# Fitting a nanobody to a DUF7344 protein, swap by swap

An aspartate sits in a loop just past the end of a helix, two residues from a glutamate. This acidic corner and a nearby glycine-rich helix make up much of the site on our target, a DUF7344 domain-containing protein from Natrialbaceae.

Target sequence: MLLAISDPESLTAPSAEAADETSATFDLLANRRRRLVLRRLAESDAPVSVDDLVDHVVLAEDGSESRSVASVGDAVIGTRRRVRLSLHHVHLPKLAEANVVDVDSGSHAVSLGENGSGLLGRLTRIDE

Starting nanobody: EVQLVESGGGLVQAGGSLRLSCVASGITFGGYAMAWYRQPPGNERDWVATISGGYTNYADSVKGRFTVSRDNAKNTLYLQMNSLEPEDTATYYCWDFKHDIWGQGTLVTVSS

Structure prediction before any mutation:
């Protein structure tokens, strides 16, 4: 069943007075999961499976919290499902529509697309 | 040990050209992302260009004048800089997205 996953963690876009290209870049980089996907793709010599992207996001979001061992398994299963749904139905389509990523039709692996390398350059500046 | 070493900087007159090199040791380049950044004196480090797989992208301020390329057989990243302007004066750094390392930088000074 598809959960109704929107992009609630996305920051409100800044003023639209900036050039369309700059404003679109801000929107794409406003969401942490999209930034995590881009960083994972930047490190790879080859296309990355959606499952590997999910694992990367789950690990990054999980590593900032302390939890009891007894409850981790169930929480992790639910978290992985929510992350997979958001990447599959929200974030990857949004990145693909902007030509930031390419999704291979045969293998469903993901790689940086035509506009992806430019977005990476701006991502590093934001984190600094 | 993994290292990136930039070279090719120097003093050049406006309108001139330079080619920067970034040589890697301790690693083998692949299709993963690498980039050039620059830090003008007294300013923040700015993105210049990125290469990933077969794609390249450039900051608007350098588009059409600079070309990034890479020769994986030589473990070298290049930045060809043409039509240089005084505003291009900066220390230029290469960045390796996979290994999270910077080079030491090479200074480019463009005088009129």
């Amino acid at each position: 069943m598809l959960l109704a996953i929107s992009d609630p963690e996305s920051l409100t876009a800044p003023s639209a007075e900036a050039a369309d290209e700059t404003s679109a870049t801000f929107d794409l980089l406003a969401n942490r999961r999209r930034r995590l996907v881009l960083r994972r793709l930047a490190e790879s010599d080859a296309p990355v499976s959606v499952d590997d992207l999910v694992d990367h996001v789950v690990l990054a979001e999980d590593g900032s919290e302390s939890r009891s061992v007894a409850s981790v398994g169930d929480a992790v299963i639910g978290t992985r499902r929510r992350v997979r749904l958001s990447l599959h139905h929200v974030h990857l389509p949004k990145l693909a529509e902007a030509n930031v990523v390419d999704v291979d039709s045969g293998s469903h692996a993901v790689s940086l697309g035509e506009n992806g390398s430019g977005l990476l350059g701006r991502l590093t500046r934001i984190d600094e | 040990e993994v290292q990136l070493v930039e070279s090719g900087g120097g003093l050049v007159q406006a309108g001139g050209s330079l080619r920067l090199s970034c040589v890697a040791s301790g690693i083998t380049f692949g299709g993963y992302a690498m980039a050039w950044y620059r830090q003008p004196p007294g300013n923040e480090r700015d993105w210049v260009a990125t290469i990933s797989g077969g794609y390249t992208n450039y900051a608007d301020s350098v588009k059409g004048r600079f070309t990034v390329s890479r020769d994986n057989a030589k473990n070298t990243l290049y930045l060809q800089m043409n039509s240089l302007e005084p505003e291009d004066t900066a220390t230029y750094y290469c960045w390796d997205f996979k290994h999270d390392i910077w080079g030491q930088g090479t200074l480019v000074t463009v005088s009129s």

Numbering is sequential along each chain rather than by an antibody scheme. Nothing here has been made or assayed; structures and binding effects alike are computed. Each variant builds on, and is compared with, the best design so far, called the reference.

## 1. Tyr32Ser

Q: The binder's CDR1 Tyr32 rests against target Glu43 and Ser44, and its backbone hydrogen-bonds to Asp45. What does Tyr32Ser do?

A: The variant is predicted to bind more weakly. Serine keeps those contacts and adds a hydrogen bond to Asp45, which apparently cannot replace the ring's broad surface.

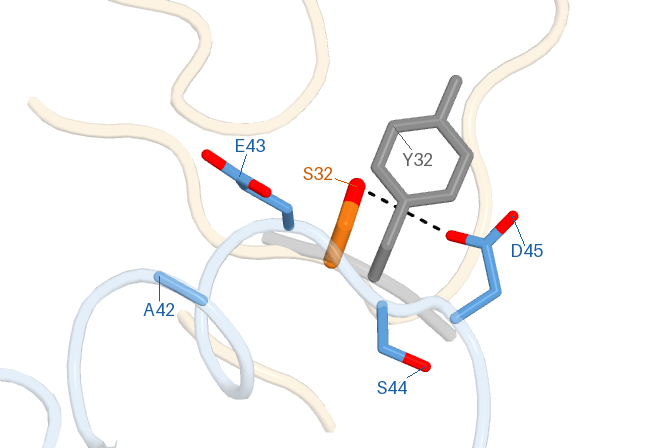
Tyr32Ser beside target Glu43, Ser44 and Asp45, with the old side chain gray, the new one orange and target residues blue. Here and below, any dashes link polar atoms that lie close in one sampled model; the text counts only contacts that most of the models share.

## 2. Ser52Asp

Q: In CDR2, Ser52 only grazes target Leu112 and Ser117. How does Ser52Asp fare?

A: The modelled interaction gets much weaker, and no reliable pose emerges. A larger, charged group may be hard to accommodate beside the leucine.

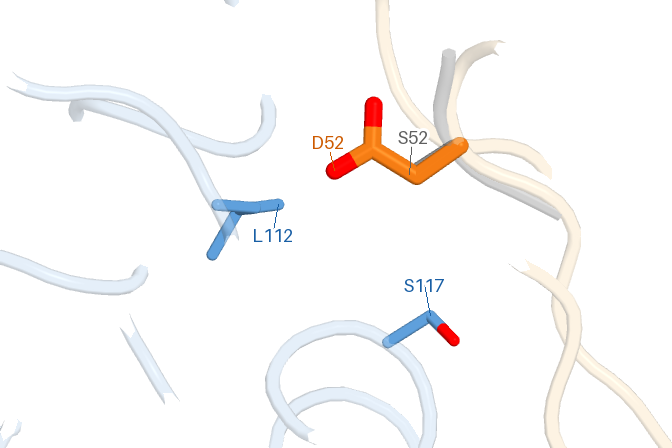
Ser52Asp, overlaid on the reference pose, near target Leu112 and Ser117.

## 3. Thr50Ser/Phe97Thr

Q: CDR2's Thr50 touches target Ser117 and hydrogen-bonds to its backbone, while CDR3's Phe97 lies against Ala42 and Leu120. What follows from Thr50Ser/Phe97Thr?

A: Predicted binding is far weaker, and the nanobody's placement becomes uncertain. Both swaps remove nonpolar surface, so either could be responsible.

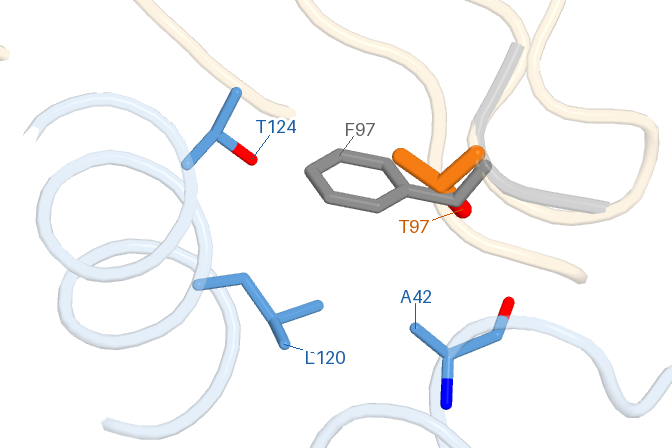
Phe97Thr, overlaid on the reference pose, with target Ala42, Leu120 and Thr124.

## 4. Gly31Asn

Q: CDR1's Gly31 hydrogen-bonds to target Asp45 through its backbone. What happens with Gly31Asn?

A: This variant is predicted to bind more tightly and becomes the reference. Asparagine keeps the bond and also nestles against Asp45, probably adding useful contact where glycine has no side chain to offer.

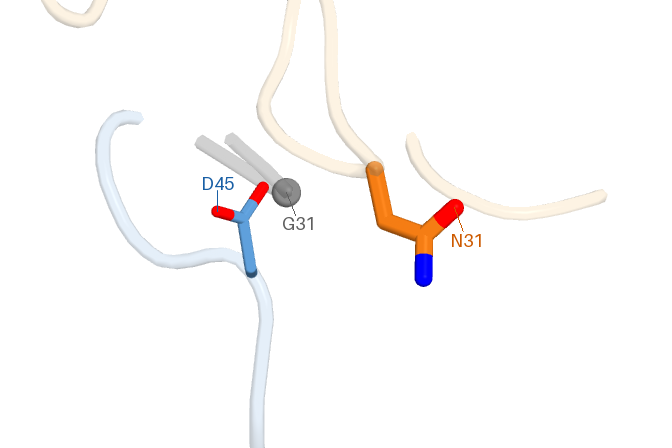
Gly31Asn next to target Asp45.

## 5. Trp95Tyr/Lys98Arg

Q: In CDR3, Trp95 brushes target Thr124, while Lys98 leans on Glu43 and forms a salt bridge with Asp45. What about Trp95Tyr/Lys98Arg?

A: The modelled interaction gets stronger, and both swaps carry forward. Tyr95 hydrogen-bonds to target Arg39, and framework Tyr37 now presses against target Gly121. Arg98 keeps lysine's contacts and adds a hydrogen bond to the Glu43 backbone. Arginine's multiple donors plausibly suit this corner, though either swap could explain the gain.

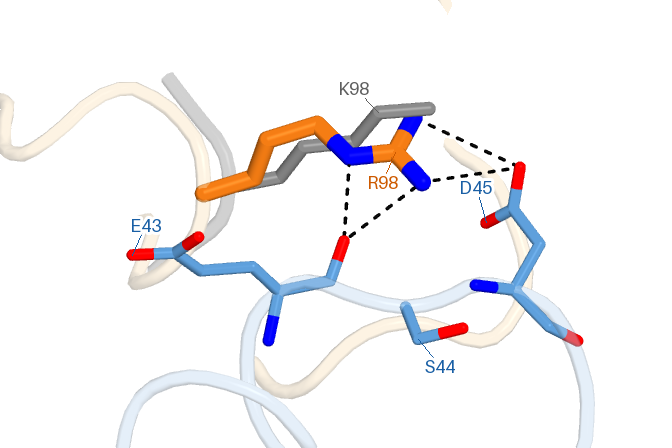
Lys98Arg with target Glu43, Ser44 and Asp45.

## 6. Asn57His/Tyr95Val

Q: CDR2's Asn57 sits against target Ser117 and Gly118, hydrogen-bonding to Ser117 and the Glu114 backbone. Tyr95 bonds to target Arg39. Where does Asn57His/Tyr95Val lead?

A: It is predicted to bind much more weakly. His57 keeps the packing without the hydrogen bonds, Val95 makes no lasting contact, and Tyr37 stops packing against target Gly121. Histidine may be too bulky, but the two effects cannot be separated.

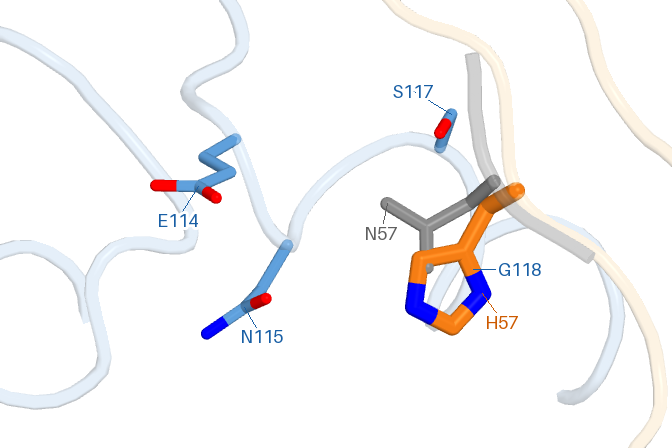
Asn57His near target Glu114, Ser117 and Gly118.

## 7. Arg98Asn

Q: Arg98 touches target Glu43, bonds to its backbone and pairs with Asp45. What is the effect of Arg98Asn?

A: The modelled interaction weakens sharply. Asparagine preserves both Glu43 contacts but loses the salt bridge, which suggests that a long, positive side chain matters here.

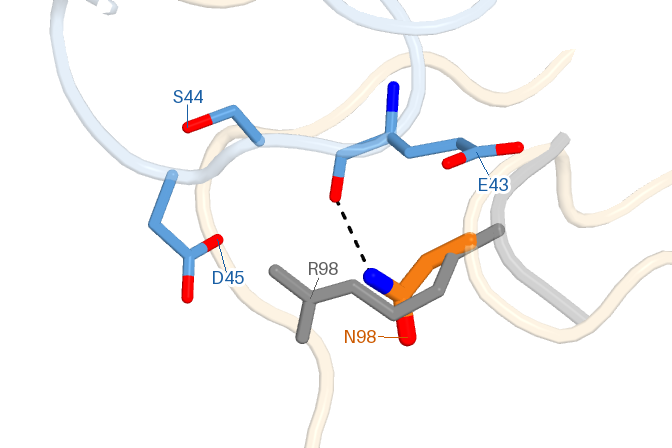
Arg98Asn beside target Glu43, Ser44 and Asp45.

## 8. Tyr55Phe/Phe97Leu

Q: CDR2's Tyr55 hydrogen-bonds to target Asp102 and lies along Leu112, Gly113 and Glu114. Phe97 covers target Ala42 and Leu120. How does Tyr55Phe/Phe97Leu compare?

A: Much weaker binding is predicted. Phe55, lacking the hydroxyl, loses Asp102 and also leaves Leu112. Leu97 no longer reaches Ala42, and Tyr37 loses its packing on target Gly121. The missing hydroxyl and missing ring may both contribute.

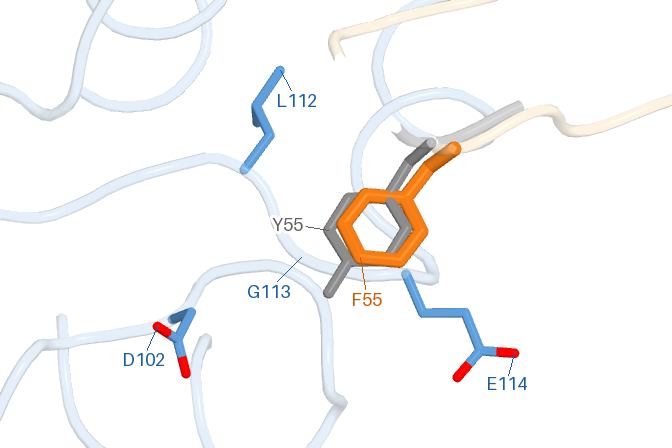
Tyr55Phe with target Asp102, Leu112, Gly113 and Glu114.

## 9. Asn57Asp/Asp100Arg

Q: Asn57 hydrogen-bonds to target Glu114 and Ser117, and CDR3's Asp100 forms a salt bridge with target Arg39. What comes of Asn57Asp/Asp100Arg?

A: The pair is predicted to bind more tightly, giving a new reference. Asp57 stays against Ser117 and Gly118 but gives up the hydrogen bonds, while Arg100 pairs with target Glu43. Extra positive charge at the acidic corner is a plausible cause, although neither swap is tried alone.

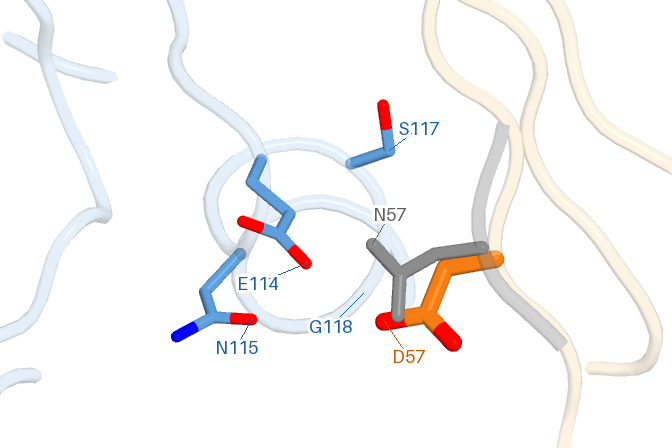
Asn57Asp near target Glu114, Ser117 and Gly118.

## 10. Tyr32Glu

Q: Tyr32 still lies against target Glu43 and Ser44, its backbone bonded to Asp45. What does Tyr32Glu change?

A: The modelled interaction becomes far weaker. Glu32 loses those contacts and brings negative charge close to Asp45, while Arg98 loses its bond to the Glu43 backbone. Repulsion probably compounds the loss of the ring.

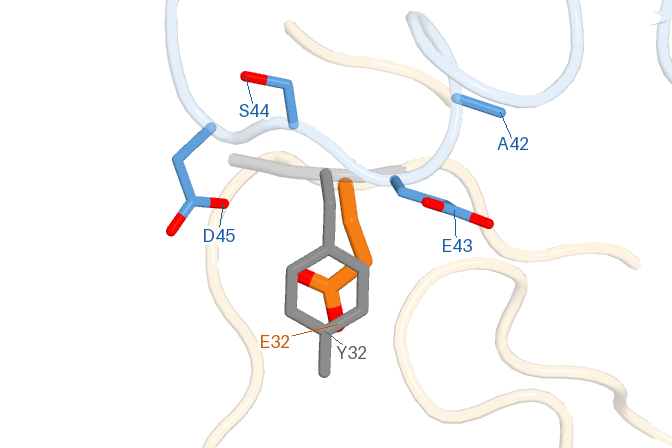
Tyr32Glu beside target Glu43, Ser44 and Asp45.

## 11. Tyr32Ile/Arg98Lys

Q: Tyr32 and Arg98 both contact target Glu43 and Asp45. How does Tyr32Ile/Arg98Lys turn out?

A: This variant is predicted to bind far more weakly. Ile32 touches only Asp45, and Lys98 only Glu43. The binder's Asn31 loses its backbone bond to Asp45, and its Ala33 comes away from target Ala42. Lysine forms the salt bridge in earlier designs with Tyr32, so a displaced CDR1 may be part of the cause.

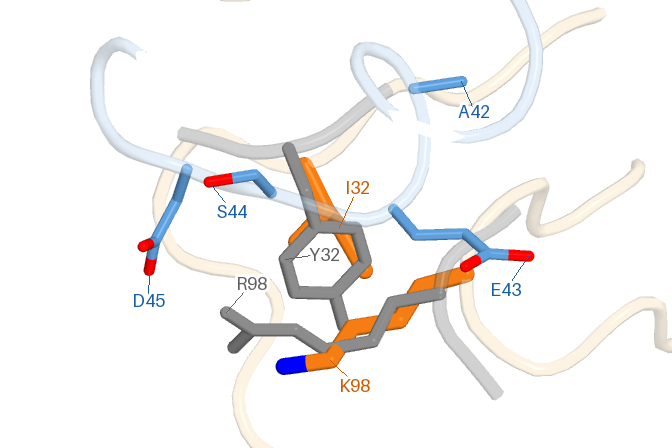
Tyr32Ile and Arg98Lys with target Ala42, Glu43, Ser44 and Asp45.

## 12. Gly30Tyr/Tyr32Ile

Q: CDR1's Gly30 just skims target Asp45, while Tyr32 engages Glu43 through Asp45. What results from Gly30Tyr/Tyr32Ile?

A: Predicted binding falls steeply. Both new side chains merely graze Asp45, and Asn31 and Ala33 again lose their backbone bonds to the target. Isoleucine, common to this variant and the previous one, is the likely suspect; its branched shape may unsettle the loop.

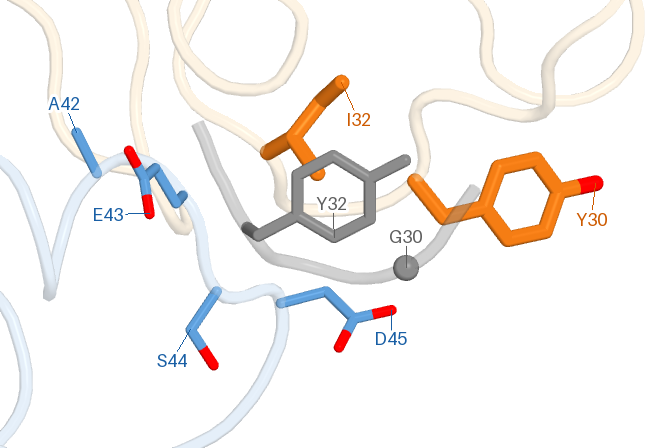
Gly30Tyr and Tyr32Ile near target Ala42, Glu43, Ser44 and Asp45.

## 13. Asp57Leu

Q: Asp57 sits against target Ser117 and Gly118. What happens with Asp57Leu?

A: The modelled interaction gets much weaker. Leucine touches the same residues, though framework Trp47 loses contact with target Arg122. The contacts hardly explain so large a drop, but a compact polar side chain may suit this spot.

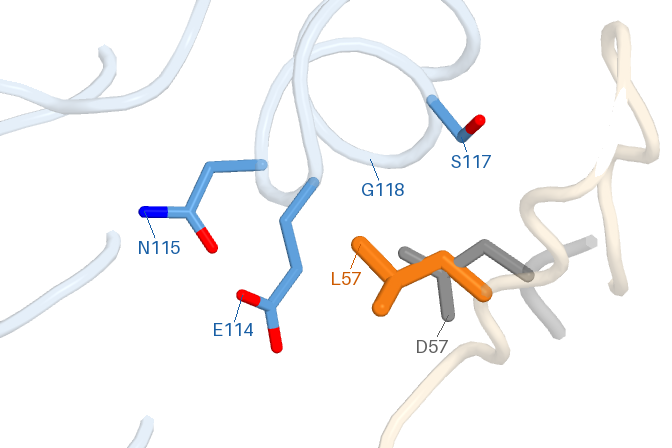
Asp57Leu beside target Ser117 and Gly118.

## 14. Thr50Glu/Ile51Leu

Q: Thr50 hydrogen-bonds to the backbone of target Ser117, whereas neighboring Ile51 has no consistent target contact. How does Thr50Glu/Ile51Leu do?

A: It is predicted to bind much more weakly, with no dependable pose. Glutamate may be too long and charged to fit against the helix, though the leucine could also disturb CDR2.

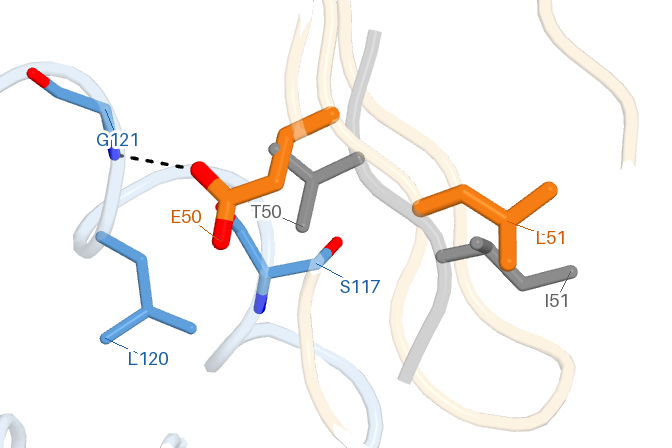
Thr50Glu and Ile51Leu with target Ser117, Leu120 and Gly121.

## 15. Tyr32Lys/Tyr95Phe

Q: Tyr32 lines the target's acidic corner, and Tyr95 has no stable target contact in the current reference. What does Tyr32Lys/Tyr95Phe bring?

A: The modelled interaction is far weaker. Lys32 forms a salt bridge with target Asp45 and Phe95 meets Thr124, but tyrosine's contacts at 32 disappear. Asn31 also stops packing against Asp45, and Ala33 loses its backbone bond to target Ala42. Complementary charge seems a poor substitute for the ring, although Phe95 may share responsibility.

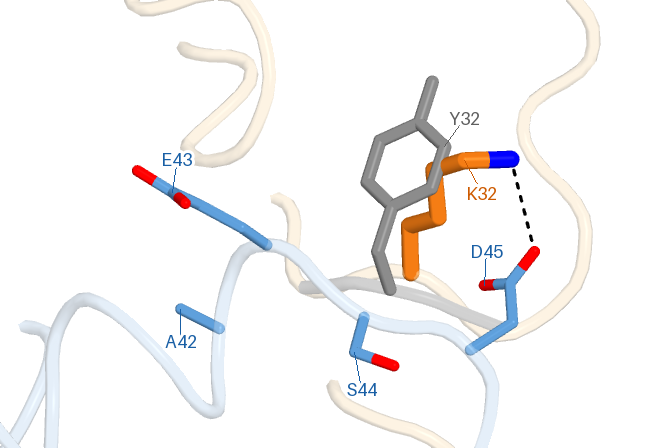
Tyr32Lys near target Ala42, Glu43, Ser44 and Asp45.

## 16. Tyr95Gln/Phe97Leu

Q: Tyr95 lacks a steady partner, while Phe97 now spans target Ala42, Leu120 and Ile126. What is the effect of Tyr95Gln/Phe97Leu?

A: Binding is predicted to be much weaker. Gln95 only brushes target Thr124, and Leu97 keeps Ala42 and Leu120 but misses Ile126. Leucine probably underfills this hydrophobic patch, though its effect is not isolated.

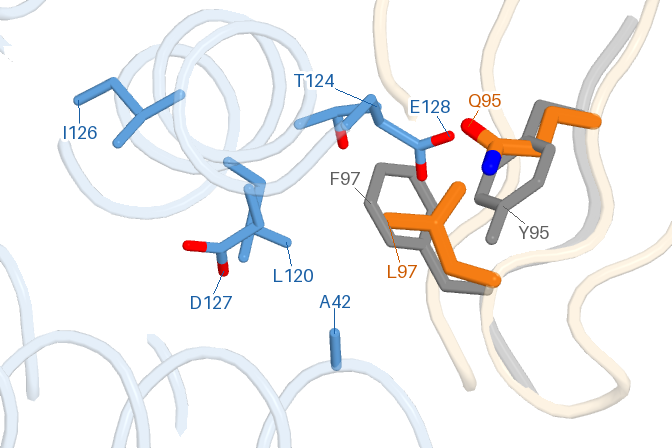
Tyr95Gln and Phe97Leu with target Ala42, Leu120, Thr124 and Ile126.

## What this target wants

The best design is variant 9, carrying Gly31Asn/Asn57Asp/Trp95Tyr/Lys98Arg/Asp100Arg. It is predicted to bind much more tightly than the starting nanobody, with a confidently modelled interface.

Final nanobody: EVQLVESGGGLVQAGGSLRLSCVASGITFGNYAMAWYRQPPGNERDWVATISGGYTDYADSVKGRFTVSRDNAKNTLYLQMNSLEPEDTATYYCYDFRHRIWGQGTLVTVSS

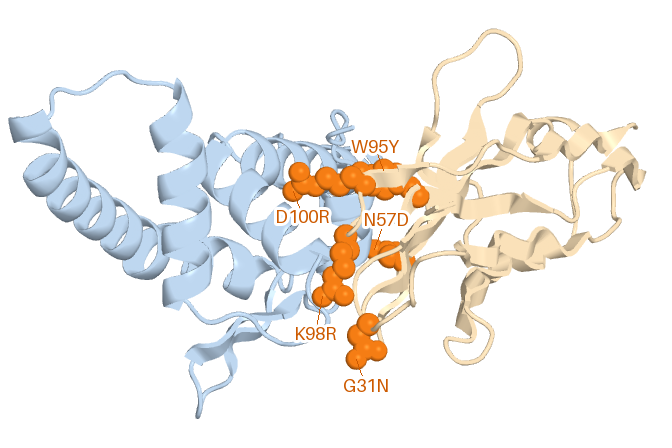
The final complex, with the target pale blue, the binder pale orange and side chains that differ from the start shown as orange spheres.

At the target's acidic corner, the predictions favor asparagine at binder position 31, tyrosine at 32 and long positive side chains at 98 and 100, where arginines pair with Asp45 and Glu43. Binder residues 31 to 33 should keep their backbone bonds to target Asp45 and Ala42.

Elsewhere, they favor Phe97 over the target's Ala42, Leu120 and Ile126, and Tyr55 with its hydroxyl on target Asp102, though both are only swapped in pairs. Near target Ser117, compact polar residues do best: Thr50, Ser52 and aspartate or asparagine at 57. Framework Tyr37 and Trp47, never varied, hold the same helix.

The predictions argue against acid at binder positions 32 or 52, a short neutral residue at 98, leucine at 57, and trading the ring at 32 for an extra hydrogen bond or salt bridge.